A nanobody against a peptidase M23 domain

The surface that this nanobody covered, on a peptidase M23 domain-containing protein from Pseudomonadota, was a patch of strands and neighbouring loops bearing aliphatic, aromatic and charged side chains. All structures and outcomes described here were computed predictions, and none was tested by experiment.

Target sequence: MQWLWPTQGTLLERFDPSDVTRKGIKIGGSAGQAVKAAEAGDVVYAGSGLLGYGRLIIIKHNQNYLSAYGHNRKLLVKEGDRVAKGARIAEMGSKGTGGAMLHFEIRRNGVPMDPLKVVRPSS

Starting nanobody: EVQLVESGGGVVQPGRSLRLSCAASGFTFSFHEMHWVRQAPGKGLEWIGNIKEDGTTNYNPSLKSLVTISRDDSTNTLYLQMNSLRAEDTAIYYCARAIPGMPDSPPLERLVYWGKGTLVTVSS

This is the structural model for those sequences.
Amino acid sequence: MQWLWPTQGTLLERFDPSDVTRKGIKIGGSAGQAVKAAEAGDVVYAGSGLLGYGRLIIIKHNQNYLSAYGHNRKLLVKEGDRVAKGARIAEMGSKGTGGAMLHFEIRRNGVPMDPLKVVRPSS
Amino acid sequence: EVQLVESGGGVVQPGRSLRLSCAASGFTFSFHEMHWVRQAPGKGLEWIGNIKEDGTTNYNPSLKSLVTISRDDSTNTLYLQMNSLRAEDTAIYYCARAIPGMPDSPPLERLVYWGKGTLVTVSS
């Protein structure tokens, strides 16, 4: 797998496995900017029912890997859609009164992992 | 659209067994961890247990000896077998689908799709 950096912007927060609020990374940007699928897969969740994630997309890539895309202002895909790598899946939003940002997770077998170990920021 | 439809509820005598079914549609059932939850009259939600995509089960310790959860991915059906039913097992029984891949959240907080429930009344 070669993961695509999901949105343009600066790294605001790094992964920390000891902190329950840092299960991924946060990438800053502009409100409404494109959020893209980091790998091809099936959209297995698109909604806002999980506390702490806002409008959330989860993509299942294979039996082991999924990715999560939180705090979107608008979802452009729905559960059941199949998406290509790099497909536009959402518009960036914010968490509360903070600036625009994407919360991005990669999980292997349900366990959060550091996205920076497998995804290189695009230039 | 995700749909979960429970069936098999009704009035049963104490000491009897009952199997509940949950028919799932609108999603790829085999990709998802499934749960049973119940709510007795006047009480909060009580988690019964789950079954993961690979068939692994976990149960509420207070109910473990009384219940068995199984799934049939070929028919998109979740089951709850209950044995030795007691009056305190009277409740609405719900099946629910968890958000995939997020096991580090408390079980009830991960359950975002719910059926309408099936009533089980245990009465002598």

Numbering runs sequentially along each chain, without an antibody scheme. At the start, the binder's CDR3 loop lay across target Val44, Tyr45, Leu50, Tyr53 and Ile58 and formed salt bridges with target Lys23, Glu79 and Arg107. Each candidate was made from, and compared with, the template, meaning the best design so far.

H32Y replaced a CDR1 histidine that only grazed target Val44 and Glu79. The candidate ranked better and became the template. Tyr32 rested against Val44 and hydrogen-bonded to both its backbone and Glu79, suggesting that the longer side chain spanned a gap that histidine left open.

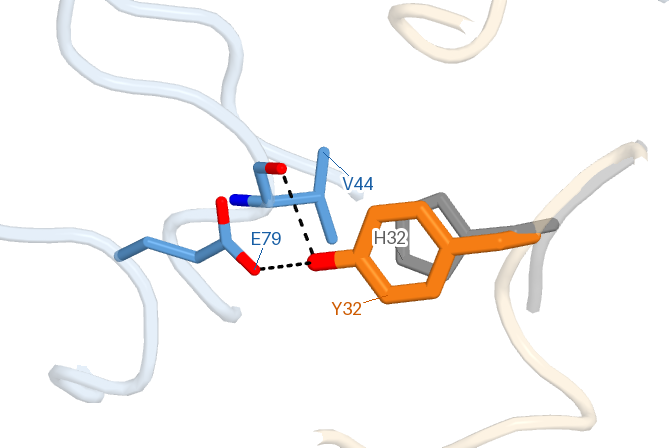
H32Y is shown with the old side chain in gray, the new one in orange, and target Val44 and Glu79 in blue. The close-ups each come from a single predicted structure, whose polar contacts are dashed; the description keeps to bonds found in a majority of the models.

M102Y+P103V changed a CDR3 methionine lying against target Ile58 and Arg107 and a proline touching target Gly110. The pair was predicted to be helpful and was carried forward. Tyr102 contacted target Leu50, Tyr53, Ile58 and Arg107 and hydrogen-bonded to target Glu105, while Val103 stayed on Gly110. Fuller packing may have outweighed the loss of binder Asp104's salt bridge to Lys23, although neither replacement was tested alone.

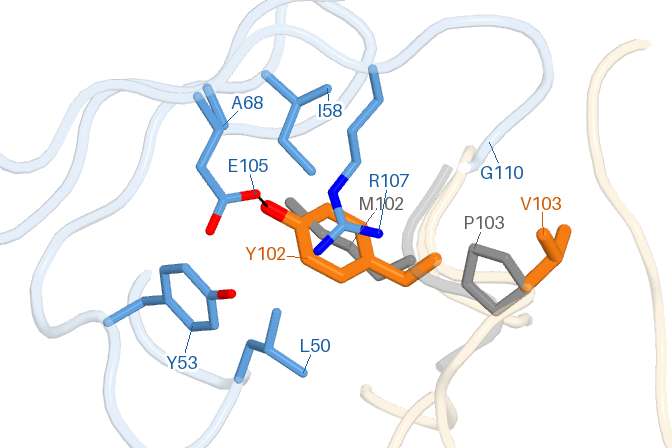
M102Y+P103V is shown with target Leu50, Tyr53, Ile58, Glu105, Arg107 and Gly110.

G101R added a side chain where the binder's glycine lightly brushed target Leu66, Arg107, Gly110 and Val111. It ranked far worse, and the nanobody could not be placed reliably on the target. A long cation was probably hard to accommodate so near Arg107.

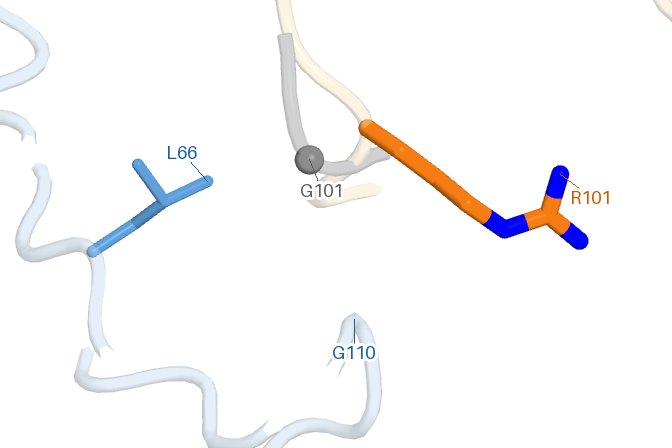
G101R is shown with target Leu66 and Gly110.

I99L+Y102E altered a CDR3 isoleucine resting on target Tyr45, Leu50 and Ile58, along with the tyrosine bonded to target Glu105. This candidate ranked far worse and gave no dependable binding geometry. A carboxylate in a largely hydrophobic pocket near Glu105 was a plausible cause, but the leucine's share remained unknown.

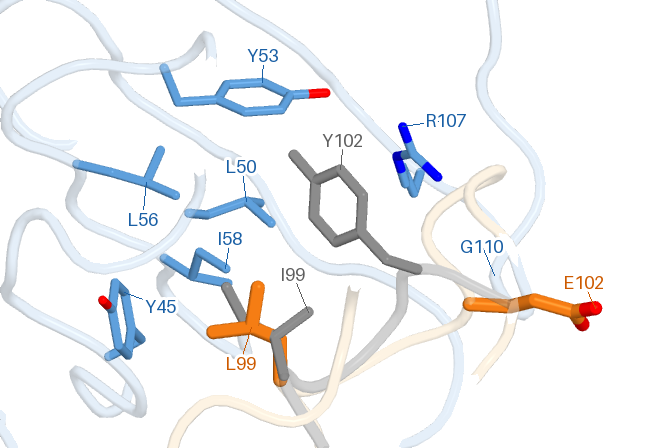
I99L+Y102E is shown with target Tyr45, Leu50, Tyr53, Ile58 and Arg107.

D104L replaced the CDR3 aspartate that paired with target Arg107 and touched target Pro112. The replacement was predicted to be harmful. Leucine lay against target Val111 instead, a nonpolar contact that apparently did not repay the lost salt bridge.

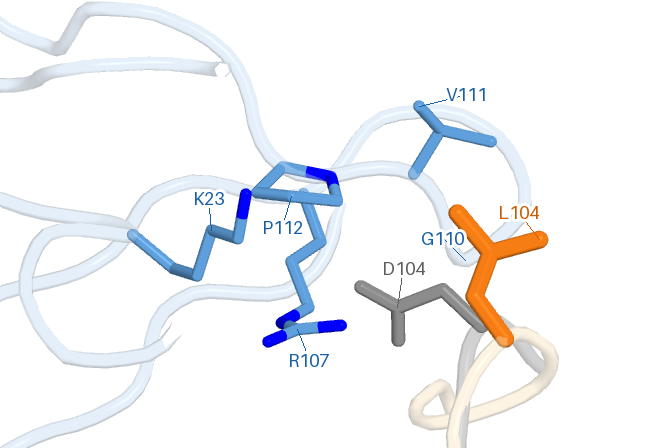
D104L is shown with target Arg107, Val111 and Pro112.

I99V+Y102I put smaller, branched side chains at two binder positions that both touched target Leu50 and Ile58. The candidate ranked worse. Val99 kept target Tyr45 and Leu50 but no longer reached Ile58, while Ile102 retained the tyrosine's packing partners without its hydrogen bond to target Glu105. Either replacement could have loosened the fit.

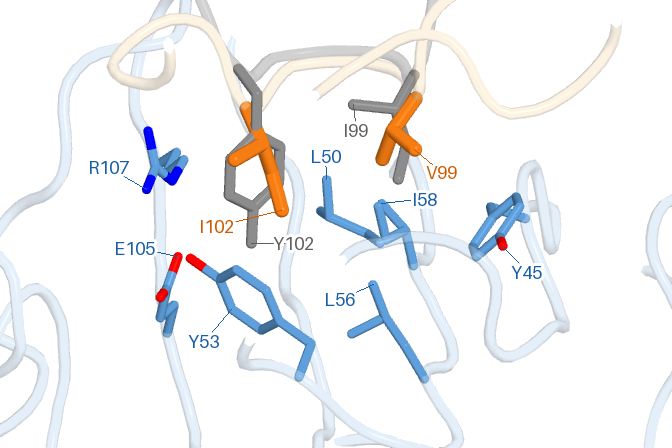
I99V+Y102I is shown with target Tyr45, Leu50, Tyr53, Ile58 and Glu105.

R97M exchanged the CDR3 arginine that formed a salt bridge with target Glu79. It ranked worse. Methionine found no lasting contact, and Glu79 hydrogen-bonded to binder Tyr113 in place of binder Tyr32. The arginine probably supplied a complementary charge and may also have oriented the glutamate.

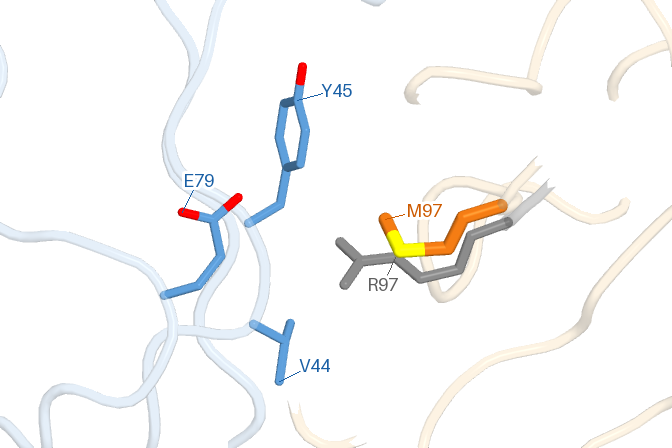
R97M is shown with target Val44, Tyr45 and Glu79.

Y102Q+D104F changed two binder neighbours of target Arg107, the ring lying against it and the acid paired with it. Together they were predicted to be very harmful. Gln102 scarcely reached Arg107 and Phe104 had no stable partner, so the likely cause was the combined loss of pocket packing and charge pairing.

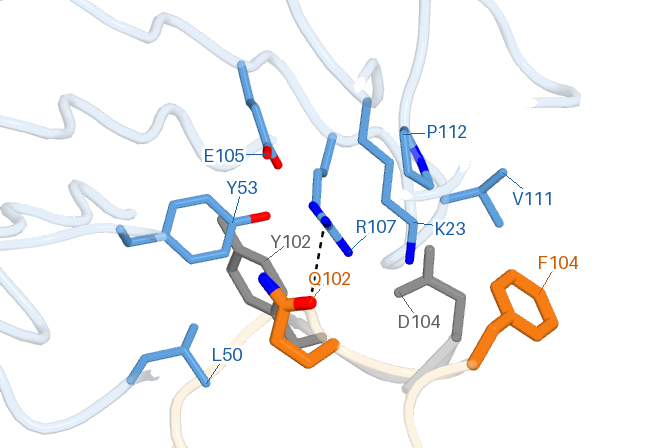
Y102Q+D104F is shown with target Leu50, Tyr53, Glu105, Arg107 and Pro112.

D104F alone kept binder Tyr102 while replacing the aspartate that contacted target Arg107 and Pro112. This candidate also ranked far worse. The ring settled against target Val111 and Pro112 but, like leucine, could not form the salt bridge. Its rigid bulk may explain the larger penalty.

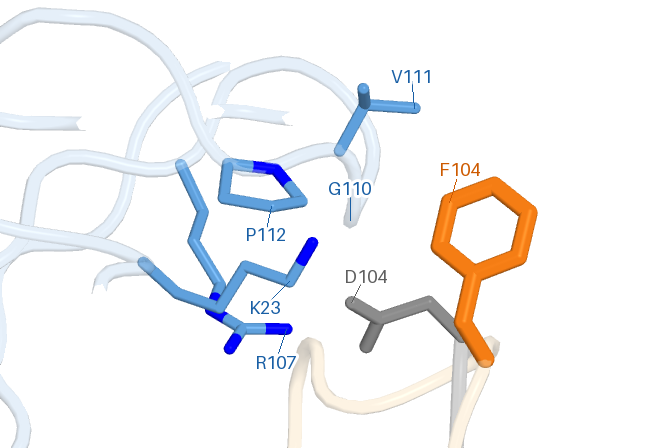
D104F is shown with target Arg107, Val111 and Pro112.

S105L replaced a CDR3 serine that had no consistent contact with the target. The candidate ranked far better and became the template. Leu105 only skimmed target Leu50, which binder Val112 now also contacted. Better cover for that hydrophobic residue may have helped, but such modest contacts did not explain the size of the gain.

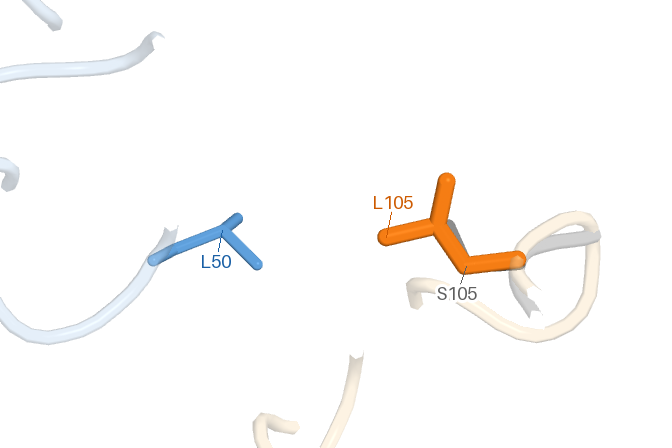
S105L is shown with target Leu50.

Y102L put an aliphatic side chain in place of the ring that sat among target Leu50, Tyr53, Ile58, Glu105 and Arg107. It was predicted to be harmful. Leucine kept only Arg107, suggesting that hydrophobicity was not enough without the ring's reach and flat shape.

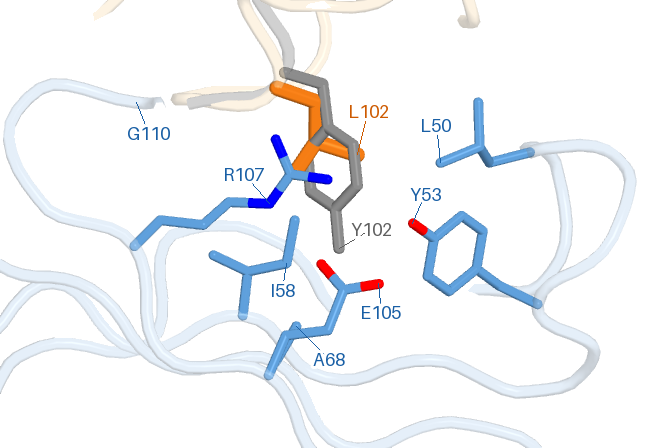
Y102L is shown with target Leu50, Tyr53, Ile58, Glu105 and Arg107.

Y102F removed just the hydroxyl that bonded to target Glu105. The replacement was predicted to be harmless, ranking about the same, and the template kept its tyrosine. Phe102 still contacted target Leu50, Tyr53, Ile58 and Arg107, and binder Val103 gained a backbone-to-backbone hydrogen bond with target Gly110. The ring thus seemed to matter more than the hydroxyl, although the new bond may have offset a loss.

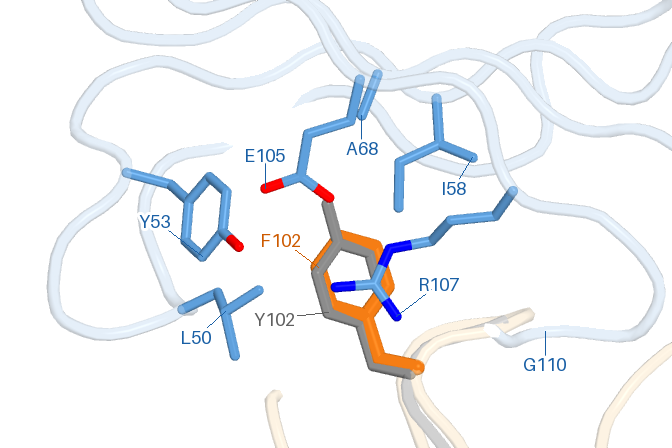
Y102F is shown with target Tyr53, Ile58, Glu105, Arg107 and Gly110.

Y32N+V112H changed the CDR1 tyrosine bonded to target Val44 and Glu79 and a CDR3 valine covering target Tyr45, Gly49 and Leu50. The pair ranked far worse. Asn32 held no persistent contact, while His112 hydrogen-bonded to Tyr45 and kept Gly49 but lost Leu50. Shorter reach at one site and greater polarity at the other could both have contributed.

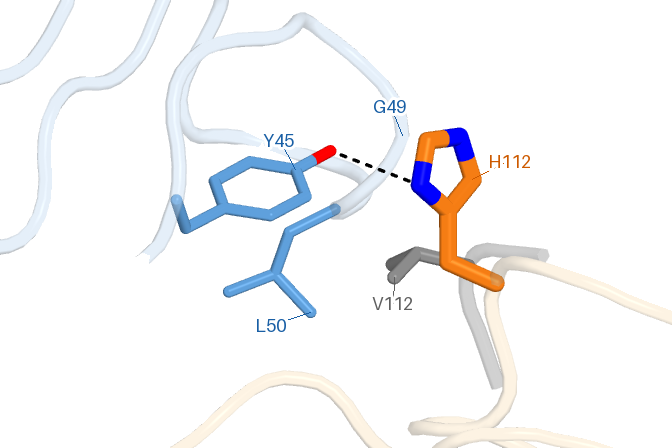
V112H is shown with target Tyr45, Gly49 and Leu50.

Y102D placed a short acid where the binder's tyrosine stretched from target Leu50 to Glu105. It was predicted to be very harmful. Asp102 merely grazed target Arg107 and Gly110. Elsewhere, binder Asp104 lost its salt bridge and binder Val112 left Leu50, so vacating the pocket and adding charge apparently disturbed the wider loop.

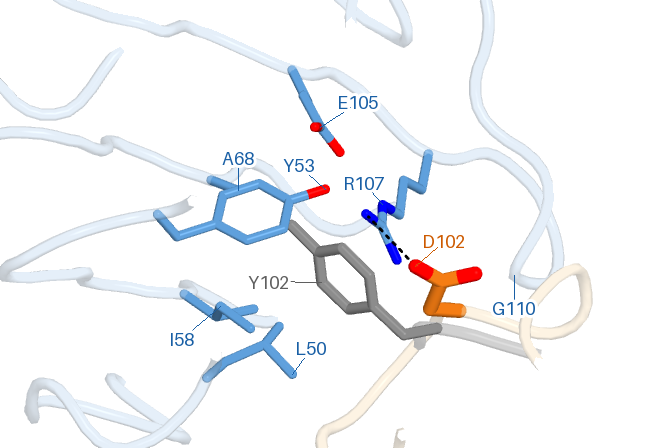
Y102D is shown with target Leu50, Tyr53, Glu105, Arg107 and Gly110.

G101L replaced the glycine whose backbone, in this template, hydrogen-bonded to target Arg107. The candidate ranked worse. Leucine reached target Leu50, Tyr53, Ile58, Ala68 and Arg107, but the backbone bond disappeared, as did binder Tyr102's packing against target Glu105. As with arginine, a side chain here probably interfered with the close seating of the loop.

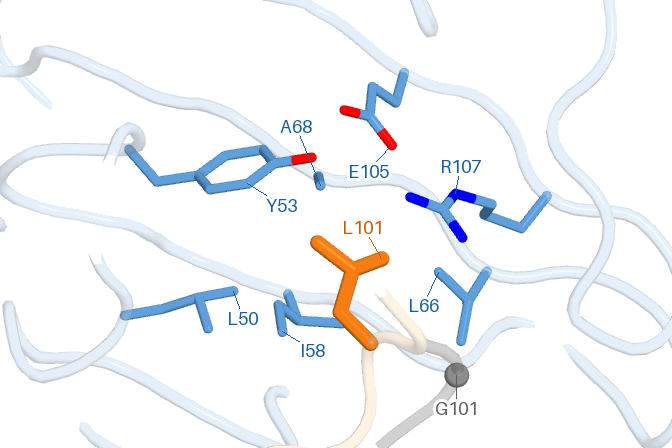
G101L is shown with target Leu50, Tyr53, Ile58, Ala68 and Arg107.

I99W enlarged the binder residue resting on target Tyr45, Leu50 and Ile58. It ranked far worse. Tryptophan touched target Tyr45, Gly49 and Leu50 but not Ile58. Binder Val112 lost Gly49 and Leu50, and binder Tyr102 no longer pressed against target Glu105. The indole seemed to crowd out its neighbours, at a cost that a new contact between binder Phe31 and target Asp42 did not cover.

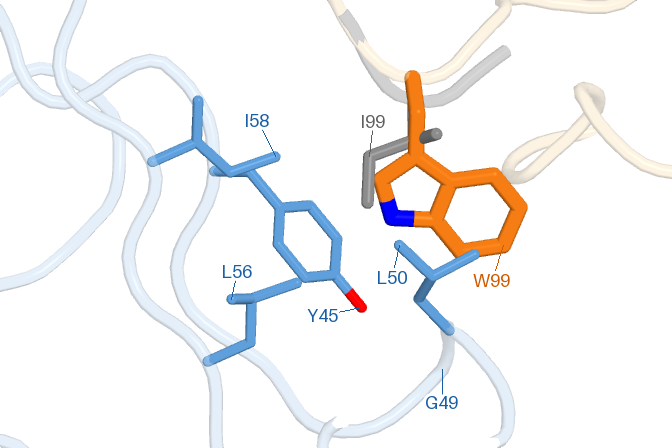
I99W is shown with target Tyr45, Gly49, Leu50 and Ile58.

The best design overall carried H32Y+M102Y+P103V+S105L. It ranked far better than the start, and its interface was predicted with confidence.

Its sequence: EVQLVESGGGVVQPGRSLRLSCAASGFTFSFYEMHWVRQAPGKGLEWIGNIKEDGTTNYNPSLKSLVTISRDDSTNTLYLQMNSLRAEDTAIYYCARAIPGYVDLPPLERLVYWGKGTLVTVSS

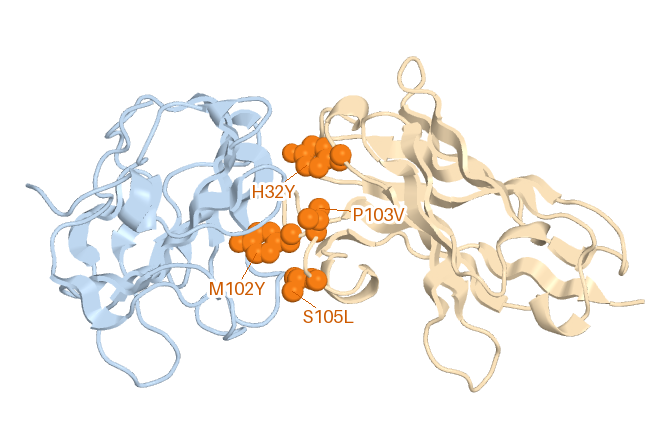
The whole final complex is shown with the target in pale blue, the binder in pale orange, and side chains that differ from the start as orange spheres.

For this target, the predictions favored a closely fitted hydrophobic centre flanked by complementary charges. At the centre they preferred an aromatic ring, tyrosine or phenylalanine, at binder position 102, set among target Leu50, Tyr53, Ile58 and Arg107. Beside it they favored glycine at binder position 101 and branched nonpolar residues, Ile99 and Val112, over target Tyr45 and Leu50. Leucine at binder position 105 was strongly preferred to serine despite little direct contact. On the flanks, they favored binder Asp104 opposite target Arg107, and binder Arg97 and Tyr32 opposite target Glu79. They disfavored large side chains at binder position 101, tryptophan at 99, leucine or aspartate at 102, and trading either of those salt bridges for a hydrophobic residue.